# A minibinder against a plasmid stabilization protein

The target was a plasmid stabilization protein from Hyphomicrobiales.

Target sequence: MAAVVYSKRARADMLDLWLWIAEKNGPPIADTVIDRIEQRISSLERHPQMGPKRPDIARGARILVIERWLVLYTCDSDDVRIVRVIDGASDLRDIGWEE

Starting minibinder: KRELVEEFLEVIGEAADEAEEKNPGLEDVAEEIDEIRDDWLWVFLQDGDMTLEEFVEDFLENMRELKESFDEEGNKILDAVIEAAEKFLEEN

Folding the sequences together gives this model.
């Protein structure tokens, strides 16, 4: 089992996401979406290499896709760090994606 | 191109379903394959220059790596997916 740790930025992303969804669709829907994202993230405890590698975003970066949401994480040995949780429809260049 | 990638992802989904039918009790693993297919569709959509061969080879590398985290039963699904992907690559 891998240890999964959220960065401070990822925790802020999750709160911002919940607030955004709750404002648009109401708290019950926001809860559902966050639960789905957290469930997918928790599977990384068993399968830390599940997500495709994205070295173009950052060294060691991998992603998961949940509906329209993107989870960016790094995996080192069996240690998983959740770096960001963002809208996958956003311009990924704005999240620090360098050429 | 896009149609071929969607066909590929359908083929690996069918392989996972077929393996699940032969090995009851692996519904969670088969569901994870569905989620993996969504991840890889996203990868394709983000890189318009990626060839089909590059896409399938990258997928295979990931699946082979992922087997290390599954047990013998779960790997029955991943083995079926890998075999289907290898066959697809040979035929295309």
């Amino acid at each position: 089992m891998a240890a999964v740790v959220y960065s401070k930025r990822a925790r802020a992303d999750m709160l911002d996401l919940w607030l955004w969804i709750a404002e648009k669709n109401g708290p019950p829907i926001a809860d559902t979406v966050i639960d789905r994202i957290e469930q997918r993230i928790s599977s990384l405890e068993r399968h830390p290499q599940m997500g495709p590698k994205r070295p173009d975003i950052a060294r060691g970066a991998r992603i998961l896709v949940i509906e329209r949401w993107l989870v960016l994480y790094t995996c080192d040995s069996d240690d998983v760090r959740i770096v960001r949780v963002i809208d996958g429809a956003s311009d990924l260049r704005d999240i620090g994606w360098e050429e | 191109k896009r149609e071929l990638v969607e066909e590929f992802l359908e083929v690996i989904g069918e392989a996972a379903d077929e393996a699940e039918e032969k090995n009851p009790g692996l519904e969670d693993v088969a569901e994870e394959i569905d989620e993996i297919r969504d991840d890889w569709l996203w990868v394709f959509l983000q890189d318009g220059d990626m060839t089909l061969e590059e896409f399938v080879e990258d997928f295979l590398e990931n699946m082979r790596e992922l087997k290390e985290s599954f047990d013998e039963e779960g790997n029955k699904i991943l083995d079926a997916v890998i075999e289907a992907a290898e066959k697809f690559l040979e035929e295309n």

All structures and binding effects described here were computed rather than measured.

## The binder's second and third helices

The first step mutated E to D at position 35, W to Y at 40 and N to L at 62. If these were introduced, the prediction went, binding would weaken greatly. Originally, binder E35 formed a salt bridge with target R40, binder W40 lay against target P52, and binder N62 hydrogen-bonded to the backbone of target Q49. The variant could not be placed reliably on the target, and no single mutation could be blamed.

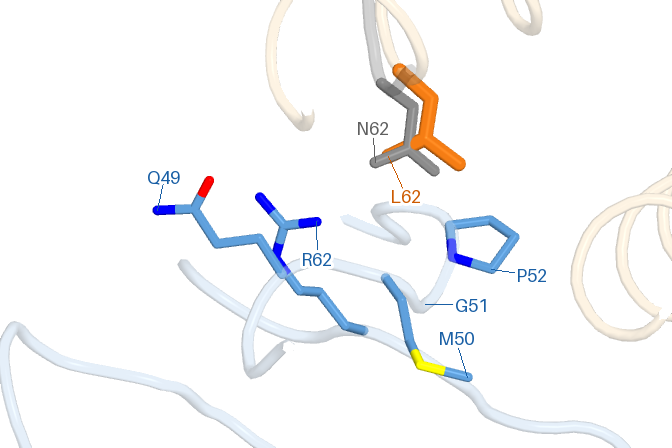
N to L at 62 near target Q49 and M50, with the old side chain gray, the new one orange and target residues blue. Throughout, dashed lines are the polar contacts of just the one model drawn; the text counts only contacts that most of the models share.

Next came E to S at position 35, D to S at 39 and S to F at 69, which appeared to compromise predicted binding. Both salt bridges to target R40 disappeared, although binder S35 hydrogen-bonded to it. Binder position 69 traded a hydrogen bond with target H47 for contact with target Q49. Removing two negative charges beside an arginine was a plausible cost, though other contacts shifted too.

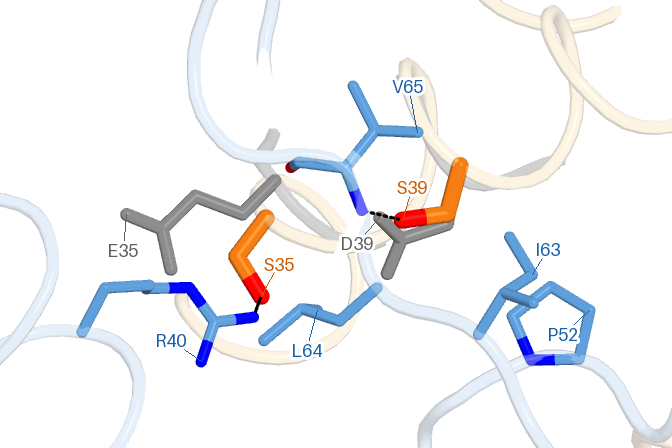
D to S at 39 and E to S at 35, with target R40, P52 and V65.

Engineered into the current lead, still the starting design, E to K at position 32, W to F at 40 and L to F at 66 sharply loosened modelled binding. Binder E32 had paired with target R46 and, like binder L66, touched target M50. A lysine might have repelled that arginine, but there was no trustworthy pose to check.

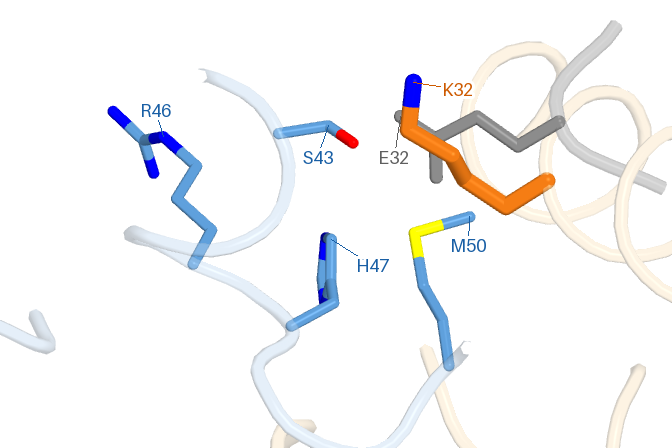
E to K at 32, with target R46, H47 and M50.

With D to E at position 39 and N to H at 62, computed binding came out weaker than for the current lead. Binder E39 kept the aspartate's salt bridge to target R40 and hydrogen bond to the backbone of target V65, while binder H62 added contacts with target M50 and P52. The only evident loss was the bridge from binder E32 to target R46.

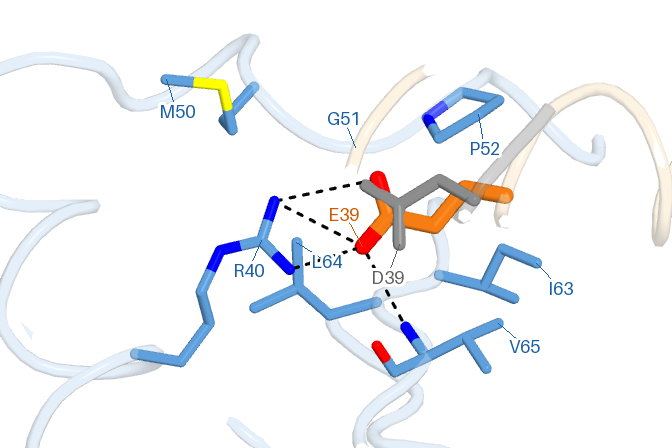
D to E at 39, with target R40, P52 and V65.

Once D to V at position 47 was made, the predicted interaction was badly undermined. This binder loop residue had made no consistent contact with the target, yet the variant had no dependable pose. The contacts did not explain why.

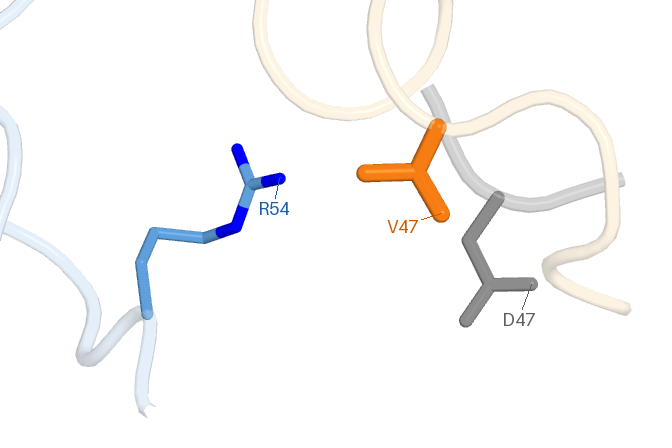
D to V at 47, with target R54.

## The target loop from H47 to P52

The next step combined E to V at position 32, E to D at 35 and F to Q at 70. If I had to sum up the prediction, it was far worse. Binder V32 touched target H47 and M50 but could not bridge to target R46, and the shorter binder D35 lost the bridge to target R40. At target H47, binder Q70 replaced aromatic packing with a hydrogen bond, while binder S69 lost its own.

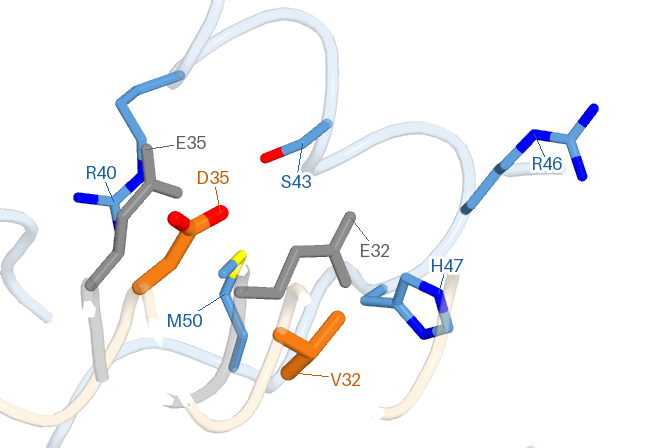
E to V at 32 and E to D at 35, with target R40, R46 and H47.

If I to Y at position 36 went into the binder, binding was expected to weaken severely. The isoleucine had rested on target M50, and the tyrosine also reached target G51 and L64. However, binder E65 stopped packing against target Q49, and binder S69 lost its hydrogen bond to target H47. The bulky ring probably disturbed the seating of the neighboring helix.

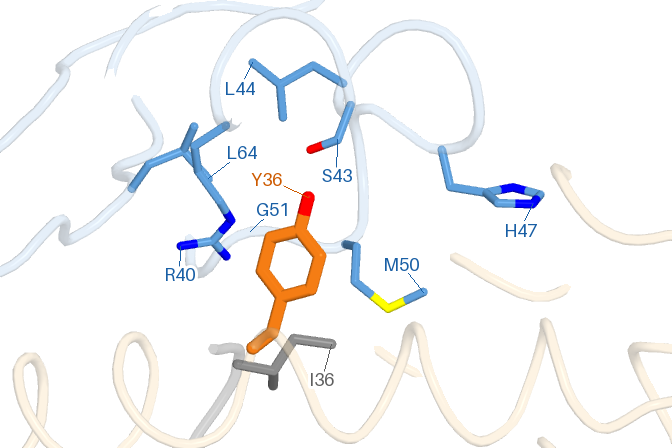
I to Y at 36, with target M50, G51 and L64.

Per the calculations, N to H at position 62 alone appeared to boost binding, and this variant became the current lead. The asparagine had hydrogen-bonded only to the backbone of target Q49. The histidine bonded to the backbones of target Q49 and M50 and lay against target G51 and P52, so a flat, polar ring seemed well suited to this loop. The result also implicated binder E39 in the earlier paired mutation.

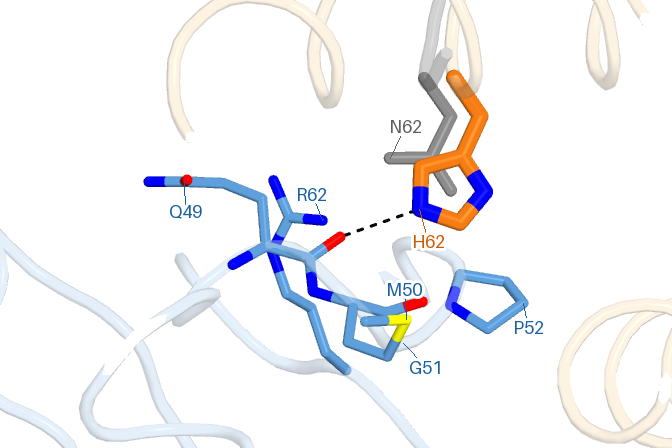
N to H at 62, with target Q49, M50, G51 and P52.

## The target's strands and R54

Built into the current lead, D to E at position 39 and Q to T at 46 loosened predicted binding. Binder T46 hydrogen-bonded to target R54, which the glutamine had only grazed, and binder E39 retained the aspartate's partners. Losses lay elsewhere, including the hydrogen bond from binder W42 to the backbone of target G88. Accommodating the longer acid may have nudged the helix.

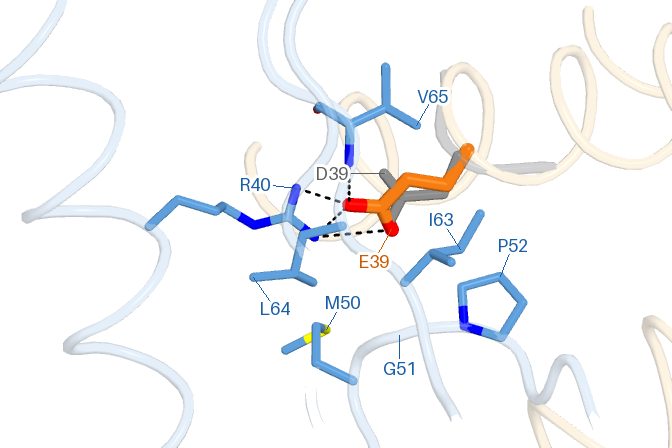
D to E at 39, with target R40, L64 and V65.

With E to M at position 32, W to F at 42 and Q to T at 46, modelled binding came out stronger, and all three were carried forward. In the preceding lead, binder E32 had only touched target M50, with no salt bridge to lose, and methionine added contact with target H47. Binder F42 gave up some of tryptophan's reach but still covered the hydrophobic target residues I63, V65 and L70. Binder T46 again bonded to target R54. The credit could not be divided among them.

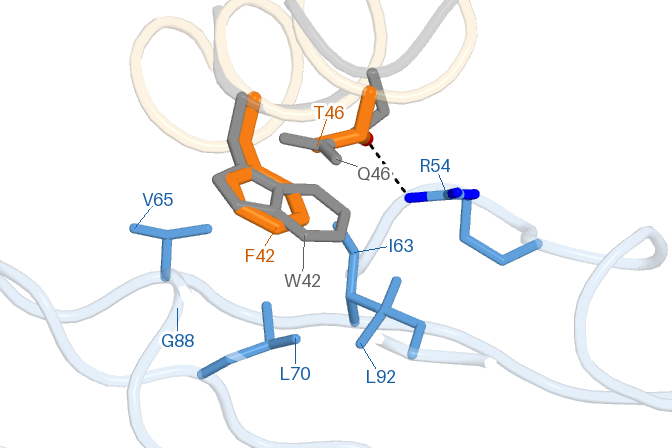
W to F at 42 and Q to T at 46, with target R54, I63, V65 and L70.

## The binder's outer helices and the contact with target R40

Once R to L at position 2, D to E at 39 and I to L at 77 were made, the computed interaction was weakened. Binder positions 2 and 77 had no lasting target contact before or after. Binder E39 again kept its partners, but binder L66 came away from target Q49 and M50, consistent with a small shift in fit.

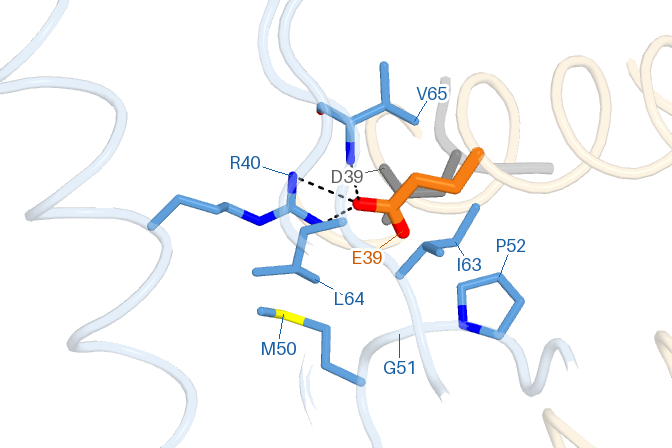
D to E at 39, with target R40, M50 and V65.

In a word, the prediction for E to D at position 10 was neutral, and the mutation was not kept. Neither acid engaged the target from this spot on the binder's first helix.

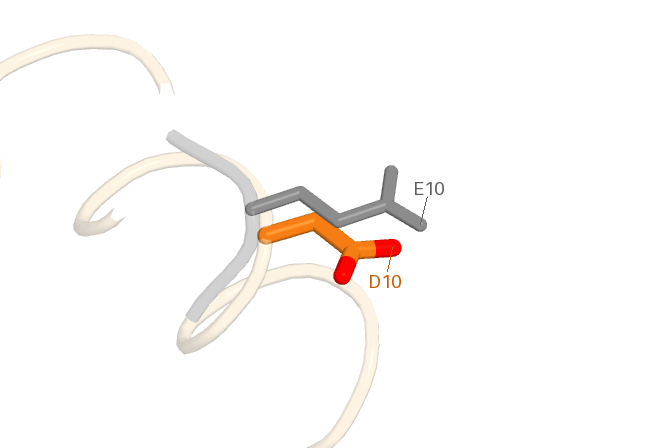
E to D at 10, with no target residue near enough to draw.

If E to A at position 20, D to E at 39 and D to V at 47 were introduced, predicted binding would stay about the same, so the current lead stood. Binder position 20 made no steady contact, and binder E39 held the usual partners. Binder D47 had by now sat near the like-charged target D56, whereas valine packed against target R54. That relief may have offset a cost from the glutamate. Binder F42 also lost touch with target G88.

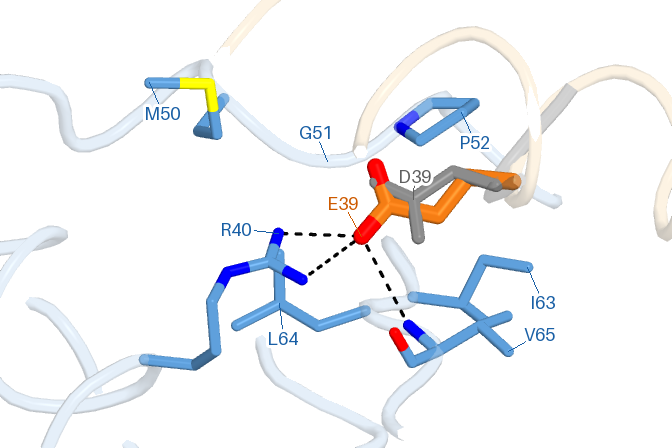
D to E at 39, with target R40, P52 and L64.

## Along the binder's second helix

Per the modelling, E to F at position 35, F to M at 42 and F to L at 70 appeared to compromise binding drastically. The step removed an acid from beside target R40 and aromatic rings from the target's strands and H47. No reliable pose emerged, leaving the individual costs unknown.

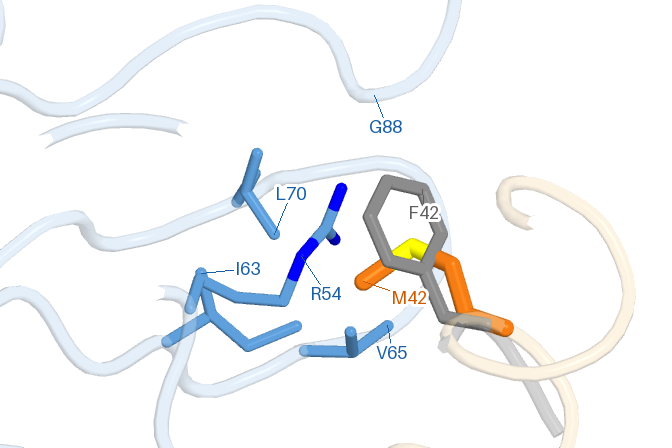
F to M at 42, overlaid on the earlier design's pose, with target I63, V65 and L70.

Engineered into the current lead, E to N at position 35 roughly preserved predicted binding and was not adopted. The asparagine still lay against target R40 without forming a salt bridge. That bridge therefore seemed dispensable, at least with binder D39 present.

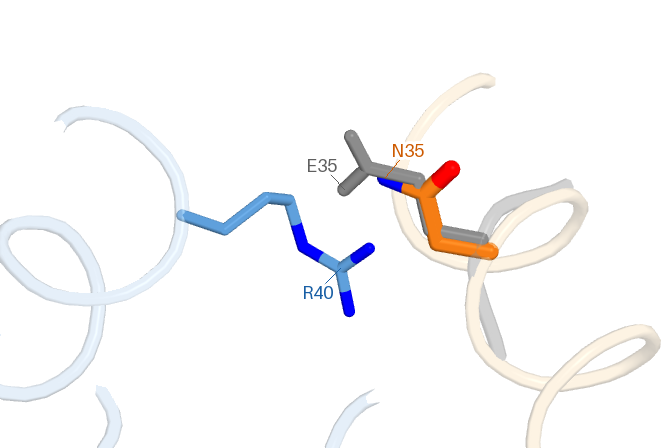
E to N at 35, with target R40.

With D to I at position 38 and D to V at 47, computed binding came out stronger than for the current lead, and both were kept. Binder I38 packed against target V65, which the aspartate had scarcely reached. Binder V47 contacted target R54 and removed the negative charge near target D56. Added hydrophobic contact and reduced repulsion could both have helped. Yet the same valine had fared very badly in the starting design, so its effect apparently depended on the surrounding sequence.

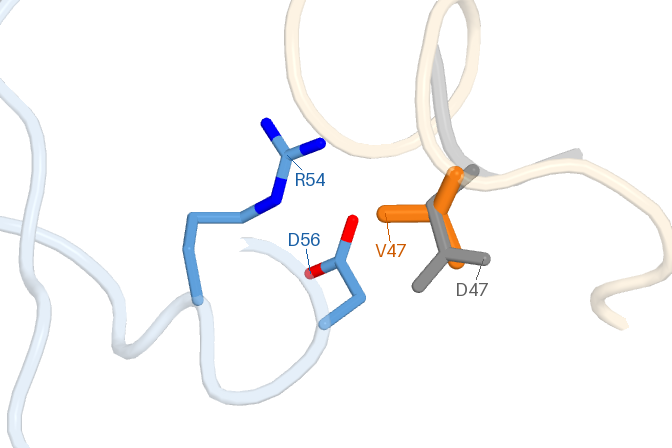
D to V at 47, with target R54 and D56.

## The whole interface

That last variant was the best overall, predicted to bind far better than the start, with a confidently modelled interface. It carried the new binder residues M32, I38, F42, T46, V47 and H62.

Final minibinder: KRELVEEFLEVIGEAADEAEEKNPGLEDVAEMIDEIRIDWLFVFLTVGDMTLEEFVEDFLEHMRELKESFDEEGNKILDAVIEAAEKFLEEN

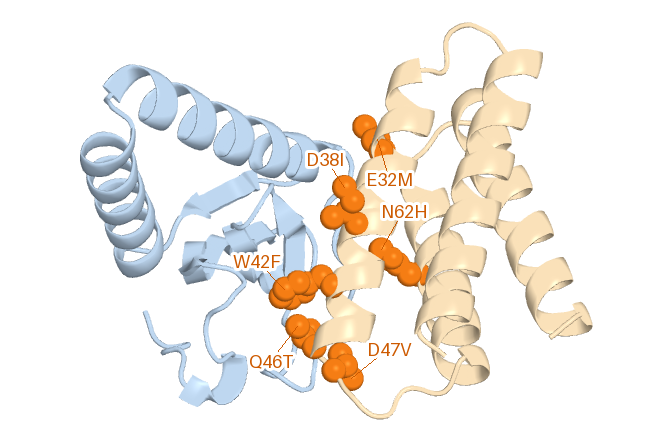
The final complex, with the target pale blue, the binder pale orange and the mutated side chains as orange spheres.

The predictions favored hydrophobic cover on two target surfaces. Binder I38 and F42 lay on the strands around target V65, while binder M32, I36, W40, V43, L66 and F70 covered the target loop from H47 to P52. Among polar residues, they favored a short acid at binder 39, joining target R40 and the backbone of target V65, and histidine at binder 62, the only gain isolated by a single mutation. Binder T46 and V47 met target R54, though both arrived alongside other mutations, and binder 35 accepted glutamate or asparagine.

The predictions argued against tyrosine at binder 36, glutamate at 39, and valine at 47 in the otherwise unchanged starting design. They also disfavored the combinations that removed both acids facing target R40 or stripped the aromatic rings from binder 42 and 70.